# Side-chain variants of a minibinder against a DUF4145 domain-containing protein

## The starting complex

The starting design is a 71-residue minibinder modelled against a DUF4145 domain-containing protein from Pseudomonadota. All structures and binding changes described here are computational predictions, not laboratory measurements.

Target sequence: MSESGGDNSQPDLLSGISDIDAVSHLLADLHNDLPGKVTRLRYLADIGEALGTEGTMLFGGIATFNAWAEARSSFAYGNFAATTLLCQSLVENLLAAFLHAGLMDNLPSRIVFRDTLKRCRERDLISSQDTHDLERLMSLRNPLSHFRTVYDDQNIDHRAIQTSVRSSDLIEQDAWFAIGLAVRILAKPQFGSDEATGYKSNSR

Starting design: GIDINIITIGNLPPEVYARFGRDLLAEELGVSVDDVTVVAAVFPSDLTDAEARALVTRIVKFGARRIKALR

Folding the sequences together gives this model.
Amino acid sequence: MSESGGDNSQPDLLSGISDIDAVSHLLADLHNDLPGKVTRLRYLADIGEALGTEGTMLFGGIATFNAWAEARSSFAYGNFAATTLLCQSLVENLLAAFLHAGLMDNLPSRIVFRDTLKRCRERDLISSQDTHDLERLMSLRNPLSHFRTVYDDQNIDHRAIQTSVRSSDLIEQDAWFAIGLAVRILAKPQFGSDEATGYKSNSR
Amino acid sequence: GIDINIITIGNLPPEVYARFGRDLLAEELGVSVDDVTVVAAVFPSDLTDAEARALVTRIVKFGARRIKALR
Repeated sequence: MSESGGDNSQPDLLSGISDIDAVSHLLADLHNDLPGKVTRLRYLADIGEALGTEGTMLFGGIATFNAWAEARSSFAYGNFAATTLLCQSLVENLLAAFLHAGLMDNLPSRIVFRDTLKRCRERDLISSQDTHDLERLMSLRNPLSHFRTVYDDQNIDHRAIQTSVRSSDLIEQDAWFAIGLAVRILAKPQFGSDEATGYKSNSR
Repeated sequence: GIDINIITIGNLPPEVYARFGRDLLAEELGVSVDDVTVVAAVFPSDLTDAEARALVTRIVKFGARRIKALR
């Protein structure tokens, strides 16, 4: 190991790097918080079995497919801001695409997330608790993709001061919430069918 | 169109299962195949072609039923 300061993975340290040095950096980065990475990977494996690994119709095309794949890999590796962003992208596109598949010309080609939630709630596709949690997910995502001043309730540093929790811990907590919510939405009957799961679970 | 991913398993090229799933979904929904877009993923295990098509059929028919319930 090149002893490049194990708890500091800043990219600037990679300037002018040979292949061996680049590999050493990647291995050091993997080693950082390895117990946490293993824990999250086990969690993802457990929920993967609950969702049915034999297949399902994932609405939203390549956008939702990649969002879910990368949300999982980001979560396992400890890229928690990316996790929250990707979970929001996943659920927003999934729900809108599902509505569009059924309603077609009766739905605008672009709808905002809050309208998607309202339409889903009206049709009992999601519960009131689901709606509340999905609105919370959006509020956790917003400061990651939209500028918020430190006086804004959504600002992560503001939340850290108000809760006396480190901002890095808040970002991780948000990612755990985001992944759990994404799984709950994906597990709903309209997205993860009992028949597809029944095929997988014939051996129960 | 309708953009879906079918996470499928098989040794066949993904396009074959994507085309099969698209055609079946369009039939189940009563729409033109031009209104449906299906993206297939590579299956991680060795299913026969018949087994893979049966799995895609179950997924698409269940999905189509849920879509039609919105109508």

Binder strand 1 pairs with a target strand and the following loop, with D3 and N5 forming backbone hydrogen bonds along target L58 to G61. Binder I4, L25 (helix 1), I59 and V60 (helix 2) surround target M57, while I7 and A41 (strand 2) rest on target F65. Further along helix 2, R66, I67 and L70 meet the target helix bearing F98 and A101.

Each variant carries one binder mutation and is compared with the parent sequence, the best design up to that point.

## Strand 1

I9K is predicted to strengthen binding greatly and becomes the parent sequence. The isoleucine only grazes target E54, and the lysine likewise skims target T53 and E54, while binder D3 and N5 gain hydrogen bonds to the target loop. A positive charge near E54 plausibly helps, although such light contact hardly explains the size of the gain.

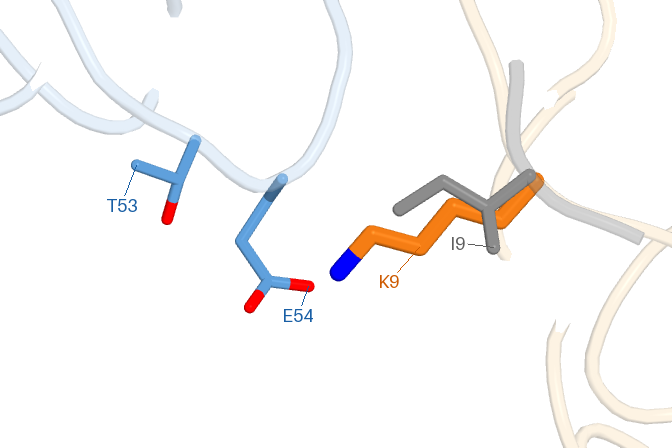
I9K beside target T53 and E54, with the old side chain gray, the new one orange and target residues blue. The close-ups each come from a single predicted structure, whose polar contacts are dashed; some don't hold up in repeat predictions, and the text doesn't count them.

I7H is a far poorer predicted binder and is discarded. Histidine keeps the backbone hydrogen bond to target T56 but loses the isoleucine's packing against target T56, L58 and F65. A flat, polar ring appears ill suited to this largely hydrophobic patch.

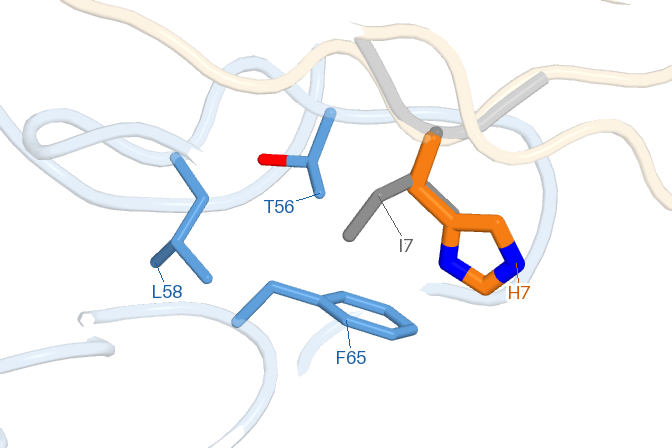
I7H with target T56, L58 and F65.

I4V is predicted to stabilize the complex and joins I9K in the parent sequence. Both side chains contact target M57 and F59, so the contacts do not explain the gain. Valine, also β-branched but one carbon smaller, may fit more easily.

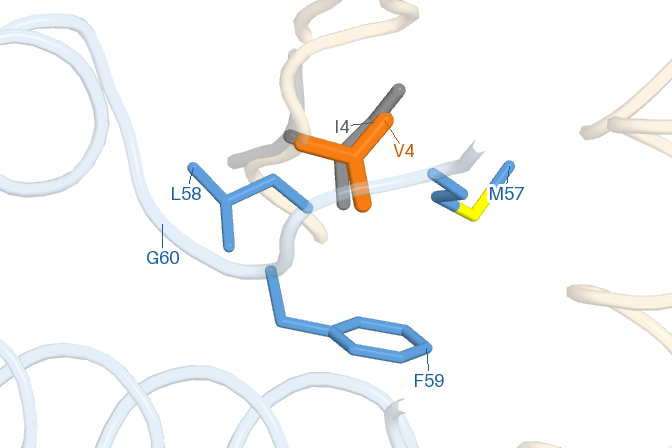
I4V with target M57, L58, F59 and G60.

## Helix 2

F62D leaves predicted binding about the same and is not adopted. Packing against target S193 and D194 gives way to a negative charge near D194. Tolerance of this normally unfavorable pairing suggests that the position contributes little.

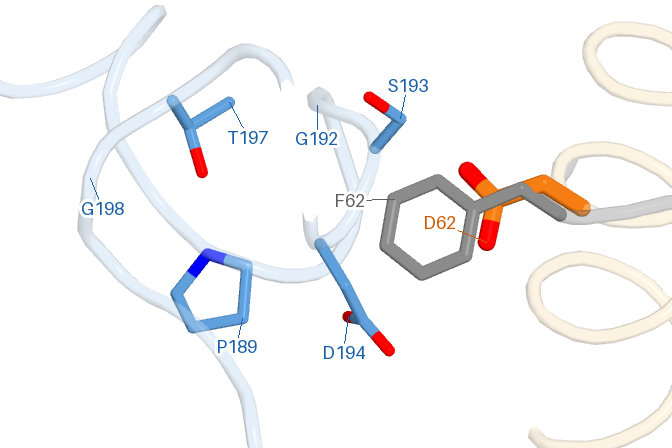
F62D with target P189, G192, S193 and D194.

With G63M, predicted binding is much weaker, and glycine stays. Methionine reaches target M57 and F59, which glycine scarcely contacts, but binder V4 and L25 lose their hold on M57. The added bulk seems to displace existing packing.

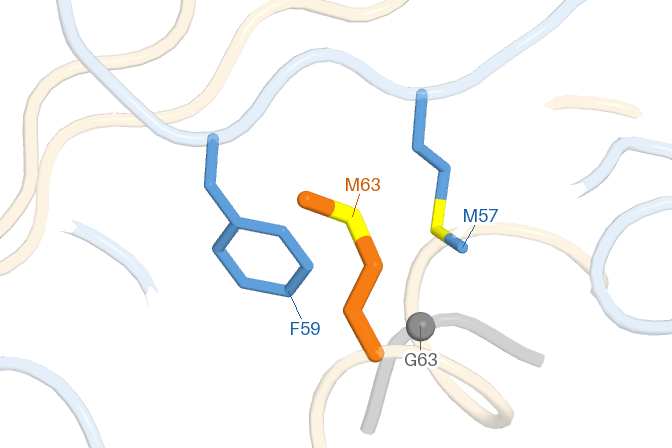
G63M with target M57 and F59.

R66Y is predicted to weaken binding and is set aside. Tyrosine retains contact with target P189 and Q190 and adds F98, but lacks the arginine's hydrogen bonds to the backbone of target P189 and G192. Aromatic packing apparently does not compensate.

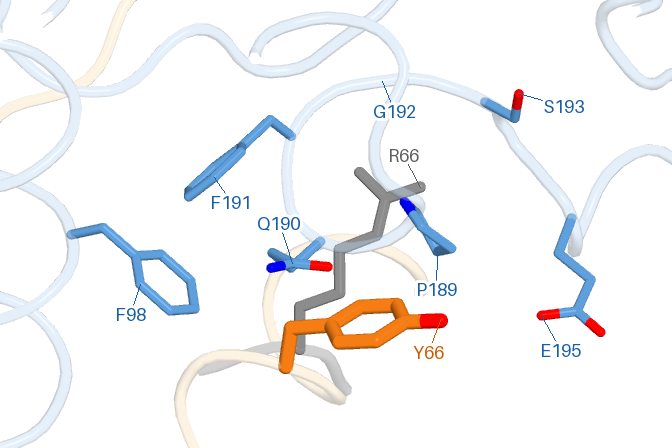
R66Y with target F98, P189, Q190 and G192.

## The paired strand edge

V4H is predicted to destabilize the complex severely, so valine remains. Whereas valine nestles against target M57 and F59, the histidine variant cannot be placed reliably on the target. A larger, polar group probably fits this hydrophobic site badly, consistent with the preference for valine over isoleucine.

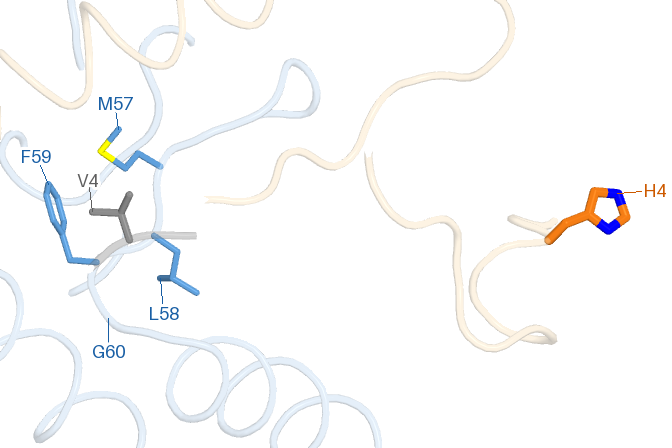
V4H laid onto the parent's pose, with target M57, L58, F59 and G60.

D3Y has little effect on predicted binding and is not carried forward. The backbone hydrogen bond to target G60 persists, while a hydrogen bond to target G61 is exchanged for packing and binder N5 loses some bonding to the same loop. Position 3 seems to act mainly through its backbone.

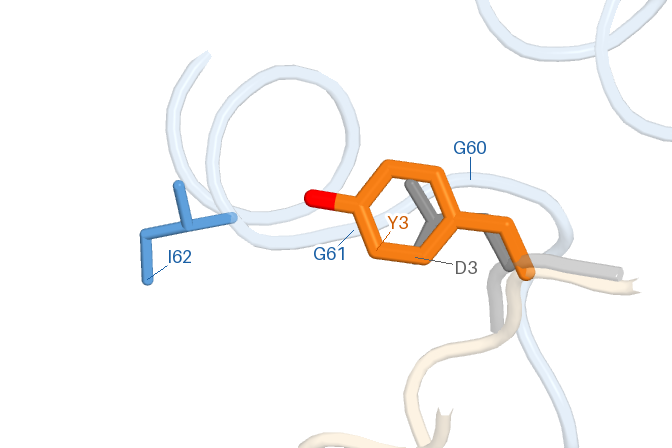
D3Y with target G60, G61 and I62.

I7N makes predicted binding much weaker and is dropped. Asparagine preserves the backbone pairing with target T56, adds a hydrogen bond to it and still touches target F65, but no longer packs against T56 or L58. Together with I7H, this suggests that polar groups cannot replace the isoleucine's hydrophobic coverage.

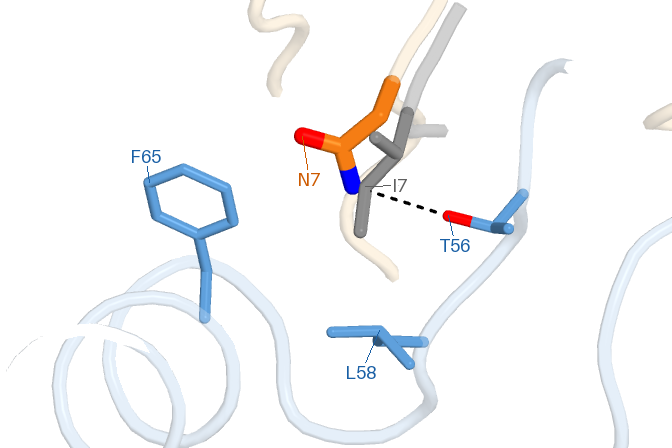
I7N with target T56, L58 and F65.

## The helical face

F62M, in helix 2, is about as good a predicted binder as the parent sequence, which is kept. Methionine only brushes target D194, where phenylalanine lies against both S193 and D194. The ring again appears dispensable.

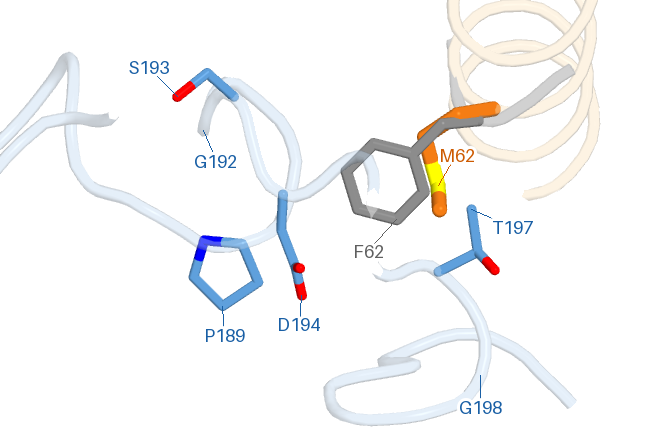
F62M with target P189, G192, S193 and D194.

R66D is predicted to destabilize the complex, and arginine is retained. Aspartate touches target F98 and Q190 but forms no hydrogen bond to the target backbone at P189 or G192. Tyrosine shares this loss, pointing to an advantage for a long, positively charged donor.

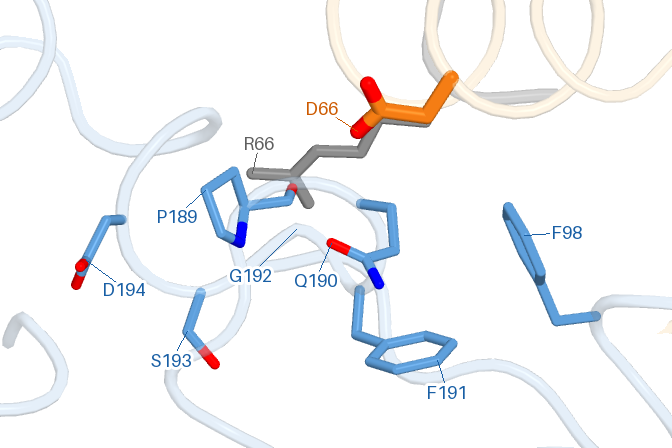
R66D with target F98, P189, Q190 and G192.

L25P, in helix 1, is a far poorer predicted binder and is discarded. Leucine contacts target M57, whereas the proline variant has no dependable binding arrangement. Proline lacks the amide hydrogen used in helical bonding, so it may disturb the fold as well as remove a contact.

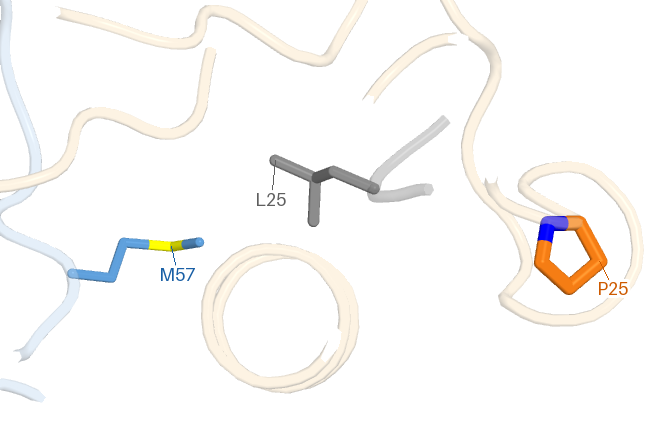
L25P laid onto the parent's pose, with target M57.

I67R, in helix 2, is predicted to weaken binding greatly and is not kept. Isoleucine sits against target F59 and A101, but with arginine the binder's placement becomes uncertain. The cost of burying a long, charged side chain on this nonpolar surface is a likely cause.

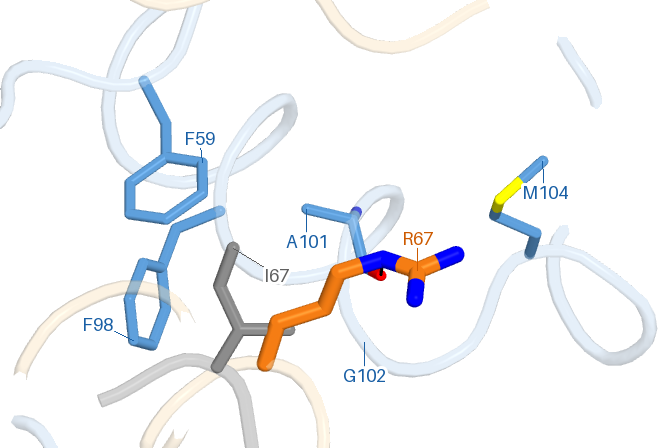
I67R with target F59, F98, A101, G102 and M104.

With I59M, also in helix 2, predicted binding is weaker, and isoleucine stays. Methionine keeps contact with target G55 and T56 but not M57. Binder L25 also leaves M57, and a salt bridge that K9 makes with target E54 in the parent sequence disappears. The branched isoleucine may organize this region better than a flexible chain.

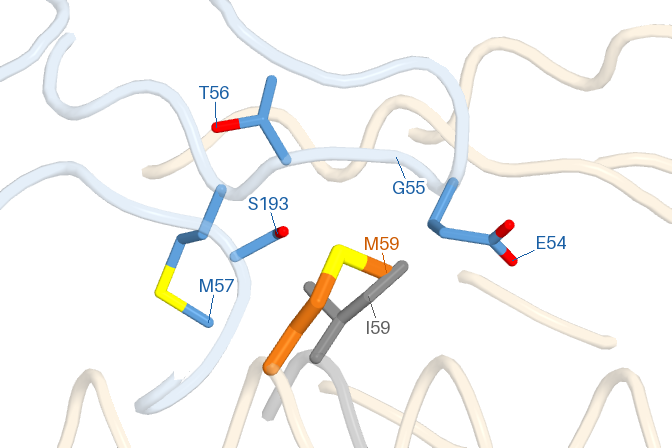
I59M with target E54, G55, T56 and M57.

## The sheet and the interface rim

A41H, in strand 2, is predicted to strengthen binding and enters the parent sequence. Both residues contact target F65, and with histidine, binder N5 gains packing and a hydrogen bond at target L58. The ring may cover F65 more fully than a methyl group does.

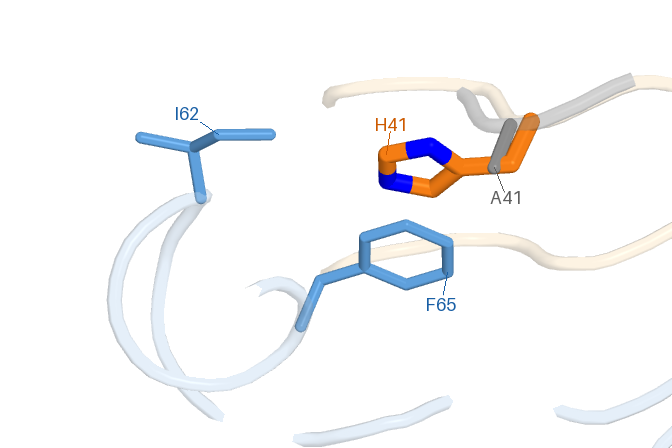
A41H with target I62 and F65.

I6H, in strand 1, is predicted to destabilize the complex severely and is dropped. Isoleucine only grazes target T56 and M57, and histidine makes no consistent target contact. However, the binder shifts, and its D3 and N5 lose interactions with the target loop at G60 and G61. I6 may therefore serve to hold the strand in position.

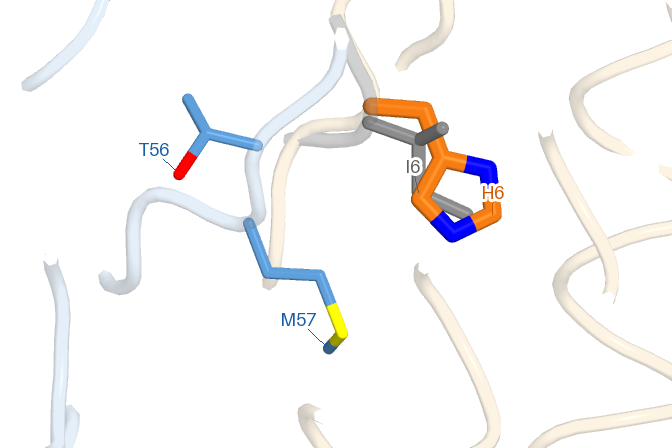
I6H with target T56 and M57.

F62N leaves predicted binding essentially unchanged and is not adopted. In this parent sequence, phenylalanine only skims target P189 and G192. Asparagine forms a hydrogen bond to target D194, and binder R58 gains a salt bridge to target E54, with no evident net benefit.

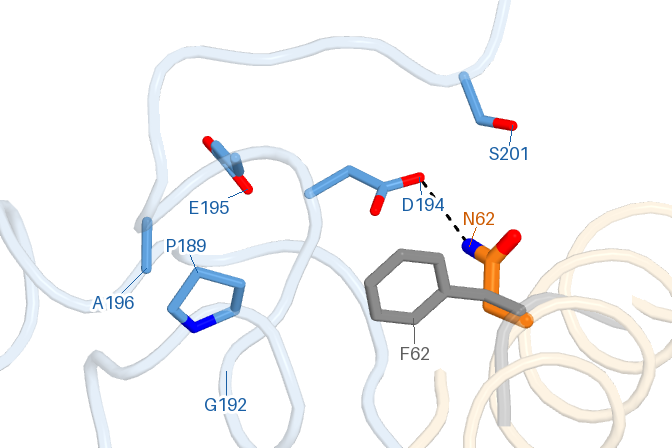
F62N with target P189, G192 and D194.

## The resulting complex

The best design in the series is I4V/I9K/A41H, a far better predicted binder than the starting design, with a confidently modelled interface.

Final sequence: GIDVNIITKGNLPPEVYARFGRDLLAEELGVSVDDVTVVAHVFPSDLTDAEARALVTRIVKFGARRIKALR

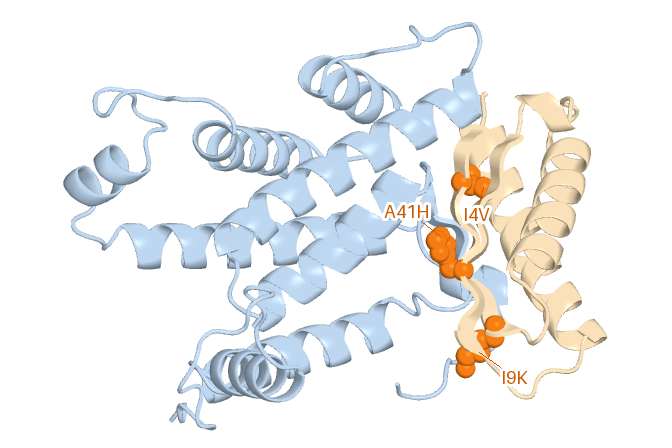
The final complex, with the target pale blue, the binder pale orange and the side chains of I4V/I9K/A41H as orange spheres.

## What the target wants from a binder

The predictions favor a strand that pairs with the target from G55 to G61 through binder positions 3, 5 and 7, supported by hydrophobic side chains. Around target M57 and F59, they favor a compact valine at position 4, leucine at 25 and isoleucine at 59 and 67, with glycine leaving room at 63. Target F65 is best served by isoleucine at 7 and by histidine rather than alanine at 41. Isoleucine at 6 appears important despite little direct contact.

At the edges, positive residues are favored: lysine at position 9, paired with target E54, and arginine at 66, near target F98 and Q190. Binder L70 also covers the F98 helix but is untested. Positions 3 and 62 tolerate the substitutions tried.

The changes to avoid are polar or charged side chains at positions 4, 6, 7 and 67, proline at 25, methionine at 59 or 63, and tyrosine or aspartate at 66. An added contact is unlikely to improve predicted binding if it comes at the expense of packing around target M57 and L58.